Scientist: The target is bacterial small ribosomal subunit protein bS20: MPHHKAYKKSMRKDARARQENRAYRSQMRSIVRKVRESRTQAEGQEVLRQAVSILDHLASKGVIHRNNASNHKSKLSQYVAKLPA

The starting nanobody, numbered sequentially along its chain, is: EVQLVESGGGLVQPGGSLRLSCAASGFTSVIFNDAWFRQAPGKEREGVSGINSDGDITYYADSVKGRFTISSDNAKNTVYLQMNSLRPEDTAVYYCARTGPGKIFPGDSDGYAYWGKGTLVTVSS

In silico complex, binder last:
């Protein structure tokens, strides 16, 4: 029966998922920081594009809630909009 | 063009040490993971160690823990693998790899889009 195989695969997948989640959360913190370190709108918009992609991916994988992703995108977009040209 | 270039391979006696370098150029991504993989003759390629772009999260295969250390120098866009207490079973071609836009993790070769040409490490008497 495939149930036994699926159970064993699920246990390995859970361990990899925990390592994956730690890496994704670190990446999220890093991209947020890199947006905040941006000094011009051109620089900030490029980093923001990458941040939006990461946040959307994390939400699609269930690593963060969609509301969390939307809150981050809104705050980062507002920050970049205030940067000098 | 994006490029990964390994160096530092060679012949070393058991118990010896080598330091591998991987110089990255042409990349625009600010978030990525780098990893070392190796492939011995007749074996499948396996993950050895990985590091995130901030350098604060590292991964090691069980077979190399305590002997190998991954590190990075972001100012030089270079990732290092310090290999100590080398054993004959460490003999392999070592590859540097970087994740592509698919949000890829250390140790999972399916998610690495960019690869160097490899550098040969031989551990023999």
């Amino acid at each position: 029966m495939p149930h036994h195989k699926a159970y064993k695969k699920s246990m390995r997948k859970d361990a990899r998922a925990r390592q994956e989640n730690r890496a994704y959360r670190s990446q999220m913190r890093s991209i947020v920081r890199k947006v905040r370190e941006s000094r011009t709108q051109a620089e900030g918009q490029e980093v923001l594009r990458q941040a939006v992609s990461i946040l959307d991916h994390l939400a699609s994988k269930g690593v963060i809630h969609r509301n969390n992703a939307s809150n981050h995108k809104s705050k980062l977009s507002q920050y970049v909009a205030k940067l000098p040209a | 063009e994006v490029q990964l270039v390994e160096s530092g391979g060679g012949l070393v006696q058991p118990g010896g040490s080598l330091r591998l370098s991987c110089a990255a150029s042409g990349f625009t991504s600010v978030i990525f993971n780098d990893a070392w993989f190796r492939q011995a003759p007749g074996k499948e390629r396996e993950g050895v160690s990985g590091i995130n772009s901030d350098g604060d999260i590292t991964y090691y295969a069980d077979s190399v823990k305590g002997r190998f250390t991954i590190s990075s120098d972001n100012a030089k866009n270079t990732v290092y693998l310090q290999m100590n207490s080398l054993r004959p079973e460490d003999t392999a071609v070592y590859y540097c790899a970087r994740t592509g836009p698919g949000k890829i993790f250390p140790g999972d070769s399916d998610g690495y889009a960019y690869w160097g040409k490899g550098t040969l490490v031989t551990v023999s008497s």

Every structure and binding effect here is computed, not measured.

How do T28I in the binder's CDR1 and D56G in its CDR2 affect binding?

Colleague: Predicted binding suffers greatly. T28 makes a backbone hydrogen bond to target Q50, and D56 grazes target S26. The candidate cannot be placed reliably, so the cause is unclear. The starting design remains the parent sequence.

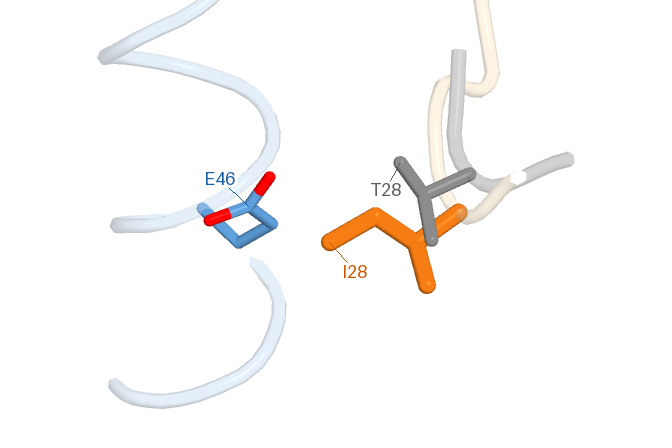
T28I is shown near target E46, with the old side chain gray, the new one orange and target residues blue. The close-ups each come from a single predicted structure, whose polar contacts are dashed; some don't hold up in repeat predictions, and the text doesn't count them.

Scientist: What do K103R and G107D, both in CDR3, do to binding?

Colleague: They enhance predicted binding, and both carry forward. Position 103 loses a faint contact with target H57, while D107 forms a salt bridge to target R16 where glycine had no lasting partner. Binder I57, I104 and F105 also gain packing against target R22, A23 and R16, respectively. The charge pairing plausibly helps, though neither edit is tested alone.

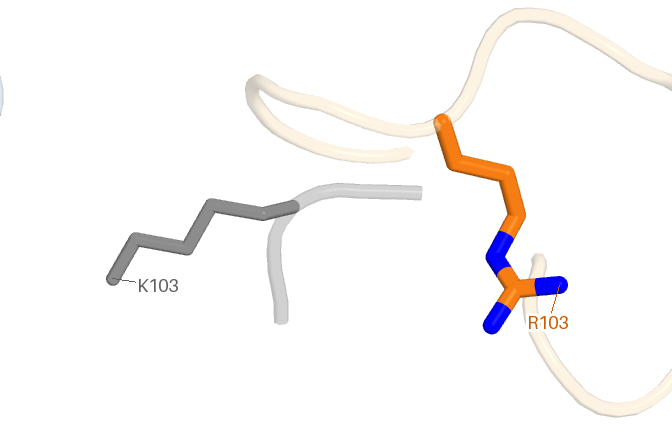
K103R is shown with the old binder overlaid on the new pose and no target residue near enough to draw.

Scientist: Do N52D and I57T in CDR2 strengthen or weaken the complex?

Colleague: They weaken the modelled complex severely, so the parent sequence stays. Both new side chains hydrogen-bond to target S26, but position 57 stops packing against target R22. Despite some gains elsewhere, binder T28 loses target Q50, and F105 leaves target R16 and Q19. The new hydrogen bonds may not repay the cost of taking polar groups out of water.

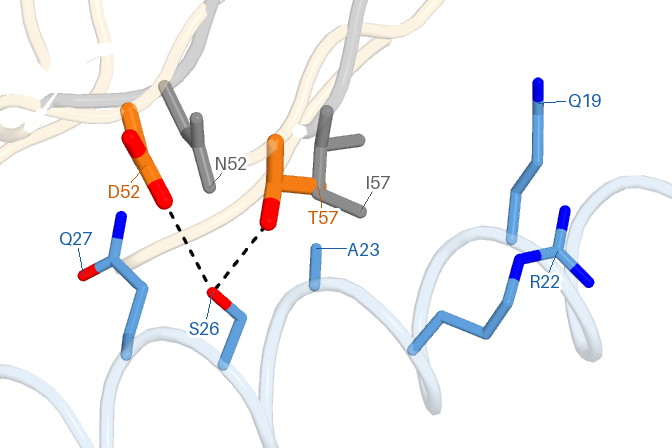
I57T and N52D are shown with target Q19, R22, A23, S26 and Q27.

Scientist: True or false: a candidate with F105P and D107G in CDR3 binds about as well as the parent sequence.

Colleague: False; it is predicted to bind worse. The F105 ring rests against target R16 and Q19, and D107 pairs with that same arginine. Neither replacement holds a contact, which suggests that the loop loses its grip on this stretch of helix.

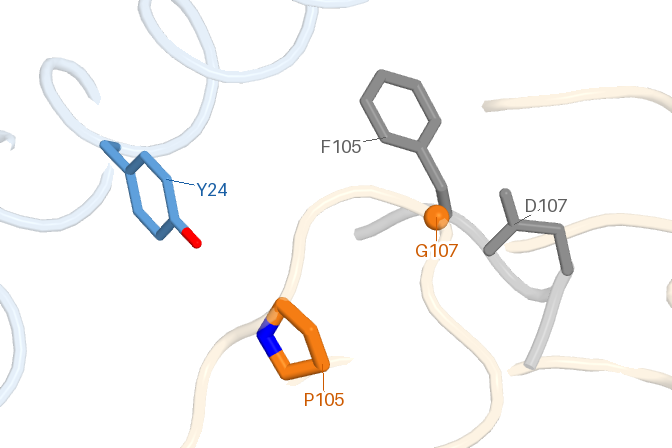
F105P and D107G are shown with target Y24, the old binder overlaid on the new pose.

Scientist: Would F105Y and D107E make a better or a worse binder?

Colleague: A worse one, by prediction. Tyrosine leaves target R16 and Q19 for target Y24 and K61, hydrogen-bonding to Y24, and the longer glutamate loses the salt bridge. Binder T28 also loses its bond to target Q50. Even chemically conservative edits can apparently rearrange an interface.

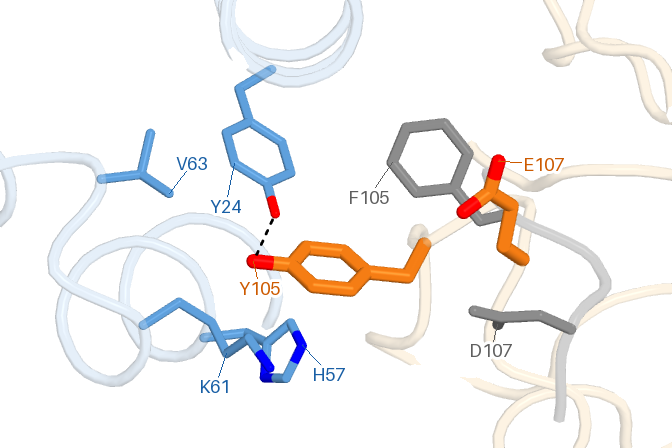
F105Y and D107E are shown with target Y24, H57, K61 and V63, the old binder overlaid on the new pose.

Scientist: Does I31V in the binder's CDR1 compromise recognition of the target?

Colleague: No, predicted recognition improves, and this single edit joins the parent sequence. Valine keeps isoleucine's packing against target Q27, S30, I31 and I54, giving up only K34. It is still branched and hydrophobic but one carbon smaller, so it may fit this patch more comfortably.

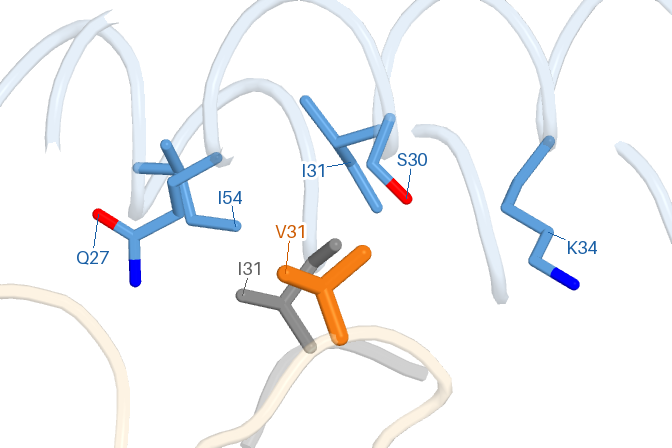
Binder I31V is shown with target Q27, S30, I31, K34 and I54.

Scientist: Characterise the effect of V30S in CDR1 with I57W in CDR2.

Colleague: Very unfavourable for predicted binding. V30 lies against target K34 and makes a backbone hydrogen bond to target Q50, while I57 leans on target R22. The candidate has no dependable pose. Lost nonpolar surface at 30 or excess bulk at 57 could be responsible.

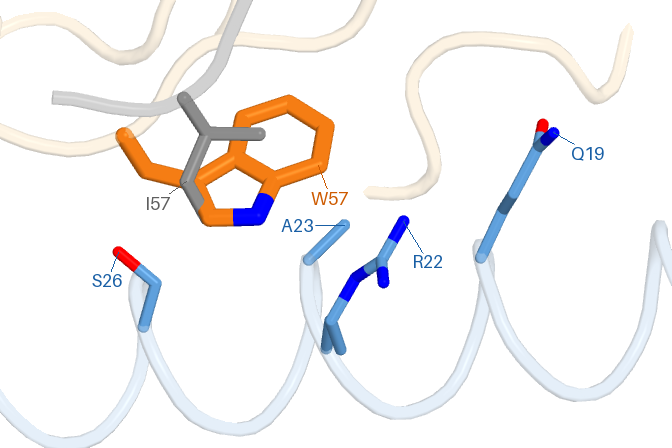
I57W is shown with target Q19, R22, A23 and S26.

Scientist: Explain what V31E in CDR1 and D56G in CDR2 do to binding.

Colleague: They sharply impair computed binding, leaving the binder's placement uncertain. V31 sits against a patch that includes target I31 and I54, where burying a carboxylate would probably be costly. D56 only skims target R22 and S26, but both candidates carrying D56G fare badly, so it may share the blame.

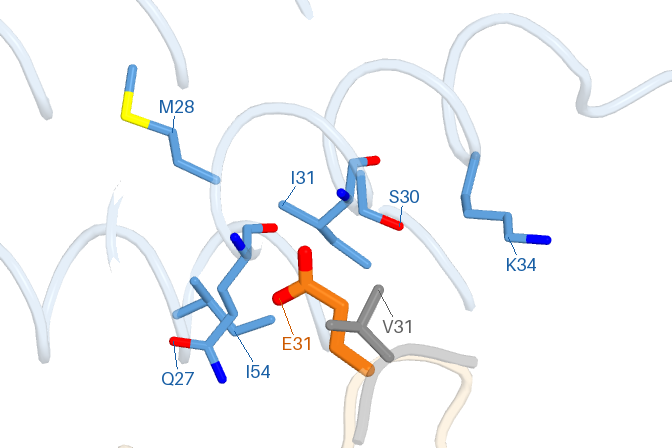
V31E is overlaid on the earlier design's pose, with target Q27, M28, S30, I31, K34 and I54.

Scientist: Is the complex stronger or weaker with P101I and D107Q in CDR3?

Colleague: Neither; the prediction is about the same, and the parent sequence stays. Isoleucine reaches target S53 and I54, where proline had no stable contact. Glutamine still lies against target R16 but cannot form the salt bridge. A gain and a loss may cancel, or both may be small.

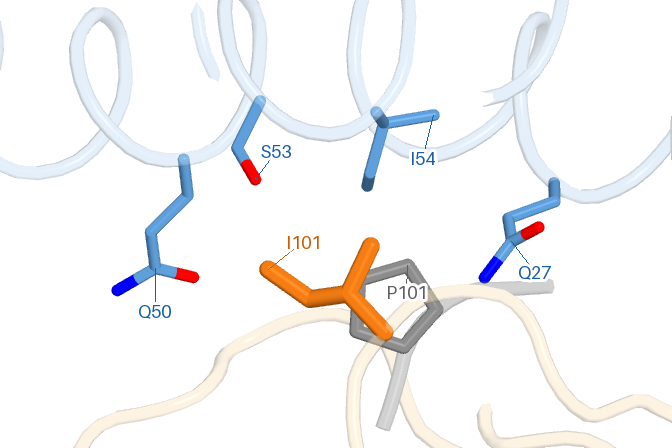
P101I is shown with target Q27, Q50, S53 and I54.

Scientist: Suppose I claim that D54N and Y59R in CDR2 leave binding about equal. True or false?

Colleague: False; predicted binding is far worse, with no trustworthy pose. D54 hydrogen-bonds to target S30 and forms a salt bridge with target R33, while Y59 rests on target Q19. Removing a negative charge and adding a positive one probably suits this arginine-rich helix poorly.

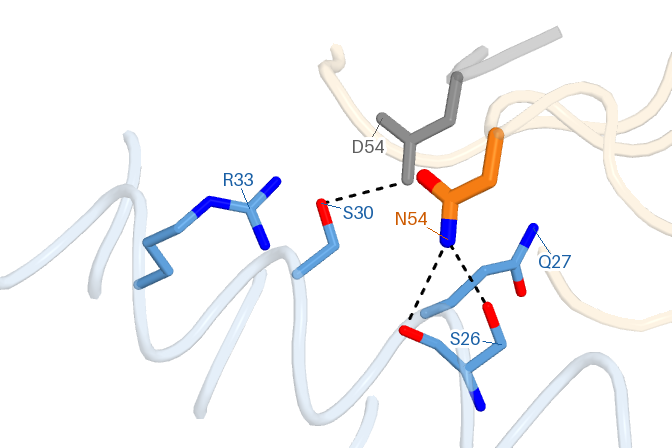
D54N is shown with target S26, Q27, S30 and R33.

Scientist: Do G100T and P101L in CDR3 turn this into a better or a worse binder?

Colleague: A better binder is predicted, and both edits are kept. Neither original residue engages the target consistently. Now T100 brushes target Q27 and I54, while L101 packs against target I54 and H57 and makes a backbone hydrogen bond to H57. Leucine may extend the hydrophobic contact around binder V31, though its contribution cannot be separated from threonine's.

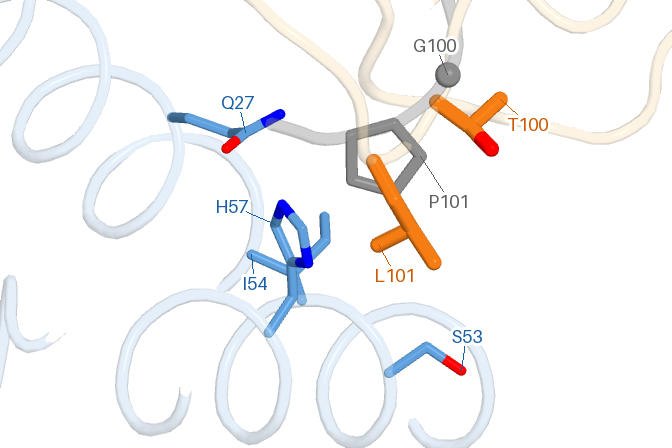
P101L and G100T are shown with target Q27, S53, I54 and H57.

Scientist: Is recognition compromised by F105P and P106F in CDR3?

Colleague: Yes, modelled recognition is worse. In the parent sequence, F105 now meets target Q19 and E20. Proline there contacts target R16 and E20, while neither residue at 106 finds a lasting partner. Moving the aromatic ring along by one position seems to waste its packing surface.

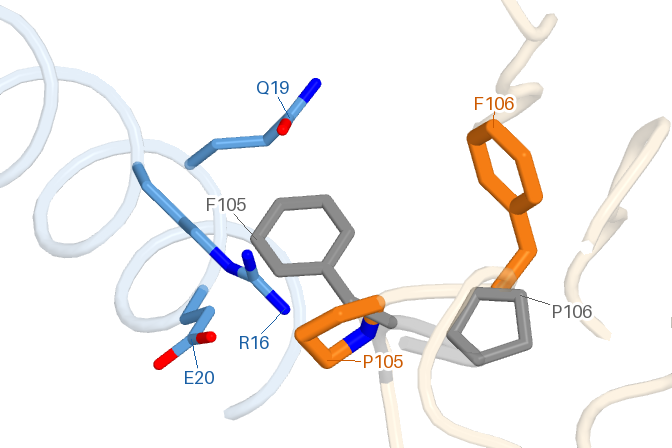
F105P and P106F are shown with target R16, Q19 and E20.

Scientist: What is the effect of D54V in CDR2 together with F105Y in CDR3?

Colleague: Binding is expected to suffer heavily. Valine only grazes target S30 and R33, without aspartate's hydrogen bond and salt bridge. The ring at 105 shifts from target Q19 and E20 to R16 and Q19. Losing the polar anchor is a likely cause, but tyrosine may contribute.

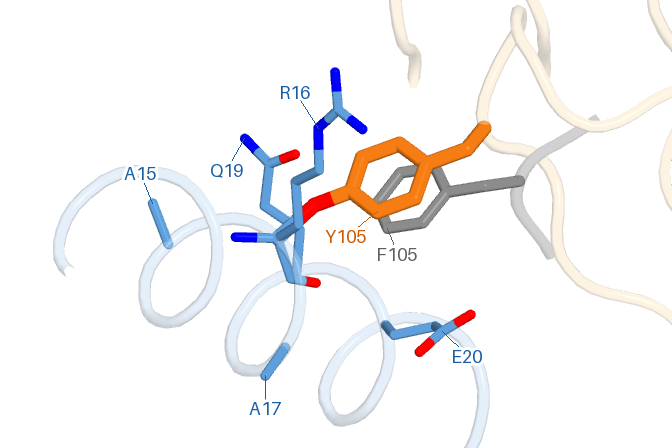
F105Y is shown with target A15, R16, A17, Q19 and E20.

Scientist: What does D110S in CDR3 do to binding?

Colleague: It leaves predicted binding essentially unchanged and is not adopted. Neither aspartate nor serine keeps contact with the target, so this charge appears to matter little.

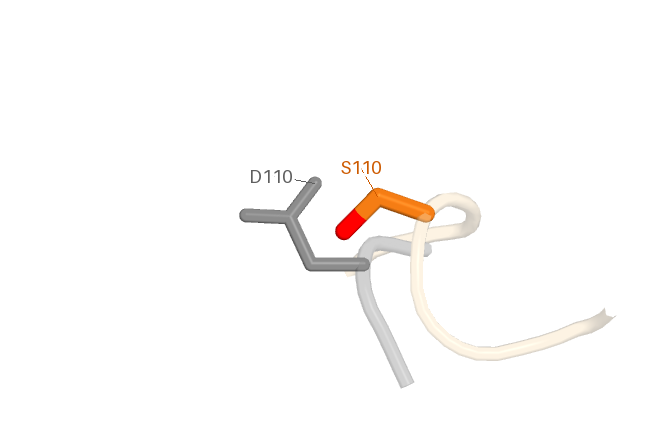
D110S is shown with no target residue near enough to draw.

Scientist: Do G102T and F105Y in CDR3 strengthen or weaken the complex?

Colleague: They greatly weaken it in the prediction. G102 skims target Y24, whereas threonine packs against target Y24 and Q27 and hydrogen-bonds to Q27. Tyrosine keeps target Q19 and E20 and adds R16. Binder L101 does lose its packing against target H57, but the contacts hardly explain so large a drop. Perhaps the loop needs glycine's backbone freedom.

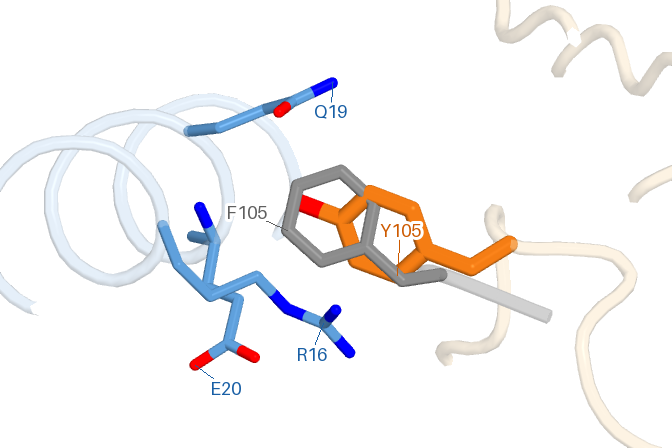
F105Y is shown with target R16, Q19 and E20.

Scientist: True or false: with R103K and D107F in CDR3, the candidate and the parent sequence bind about equally.

Colleague: True, as computed, so the parent sequence stays. R103 sits near the like charge of target R16, whereas lysine lightly touches target Y24. Phenylalanine trades the salt bridge at 107 for packing against target R16 and E20. That packing, or reduced repulsion, may offset the lost charge pair.

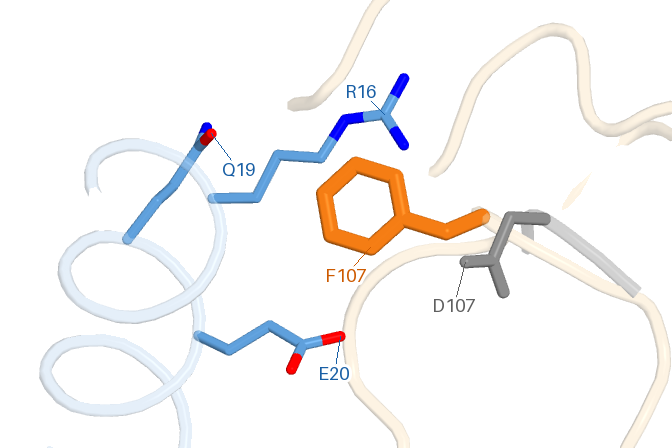
D107F is shown with target R16, Q19 and E20.

Scientist: Does S29D in CDR1 compromise recognition?

Colleague: No, predicted recognition is about the same, and the edit is not kept. Serine and aspartate both just brush target Q50, suggesting a peripheral position. Binder V31 loses its packing against target Q27 without evident cost.

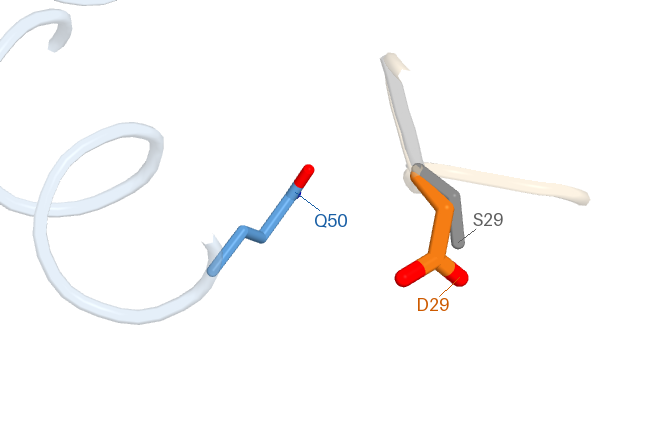
S29D is shown with target Q50.

Scientist: Which design is best overall?

Colleague: The one carrying I31V, G100T, P101L, K103R and G107D. It is predicted to bind far better than the start, with moderate confidence in its modelled interface. Its sequence is: EVQLVESGGGLVQPGGSLRLSCAASGFTSVVFNDAWFRQAPGKEREGVSGINSDGDITYYADSVKGRFTISSDNAKNTVYLQMNSLRPEDTAVYYCARTTLGRIFPDDSDGYAYWGKGTLVTVSS

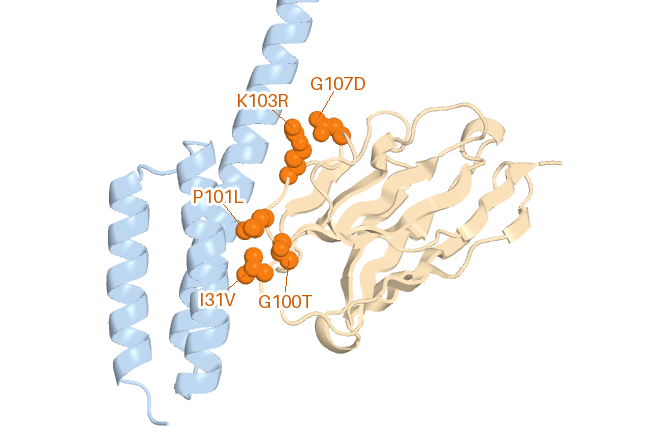
The final complex is shown with the target pale blue, the binder pale orange and side chains that differ from the start as orange spheres.

Scientist: What does this target want from a binder?

Colleague: The predictions favour hydrophobic packing and well-placed acids along its helices. Around target I31, I54 and H57, they favour a compact valine at binder 31 and leucine at 101, accompanied by threonine at 100. Binder T28 and V30 supply backbone hydrogen bonds to target Q50.

In CDR2, they favour aspartate at 54 for target S30 and R33, and isoleucine at 57 for target R22 and A23. In CDR3, I104 covers target A23 and Y24, and phenylalanine is preferred at 105, beside target Q19 and E20. Position 107 seems to benefit from reaching target R16, whether through aspartate's charge or through packing by glutamine or phenylalanine.

The predictions discourage charge at binder 31, loss of the acid at 54, threonine or tryptophan at 57, and proline or tyrosine at 105. V30S, D56G, Y59R and G102T are also suspect. All these warnings come from paired edits, so individual blame is uncertain, and extra contacts alone do not ensure better predicted binding.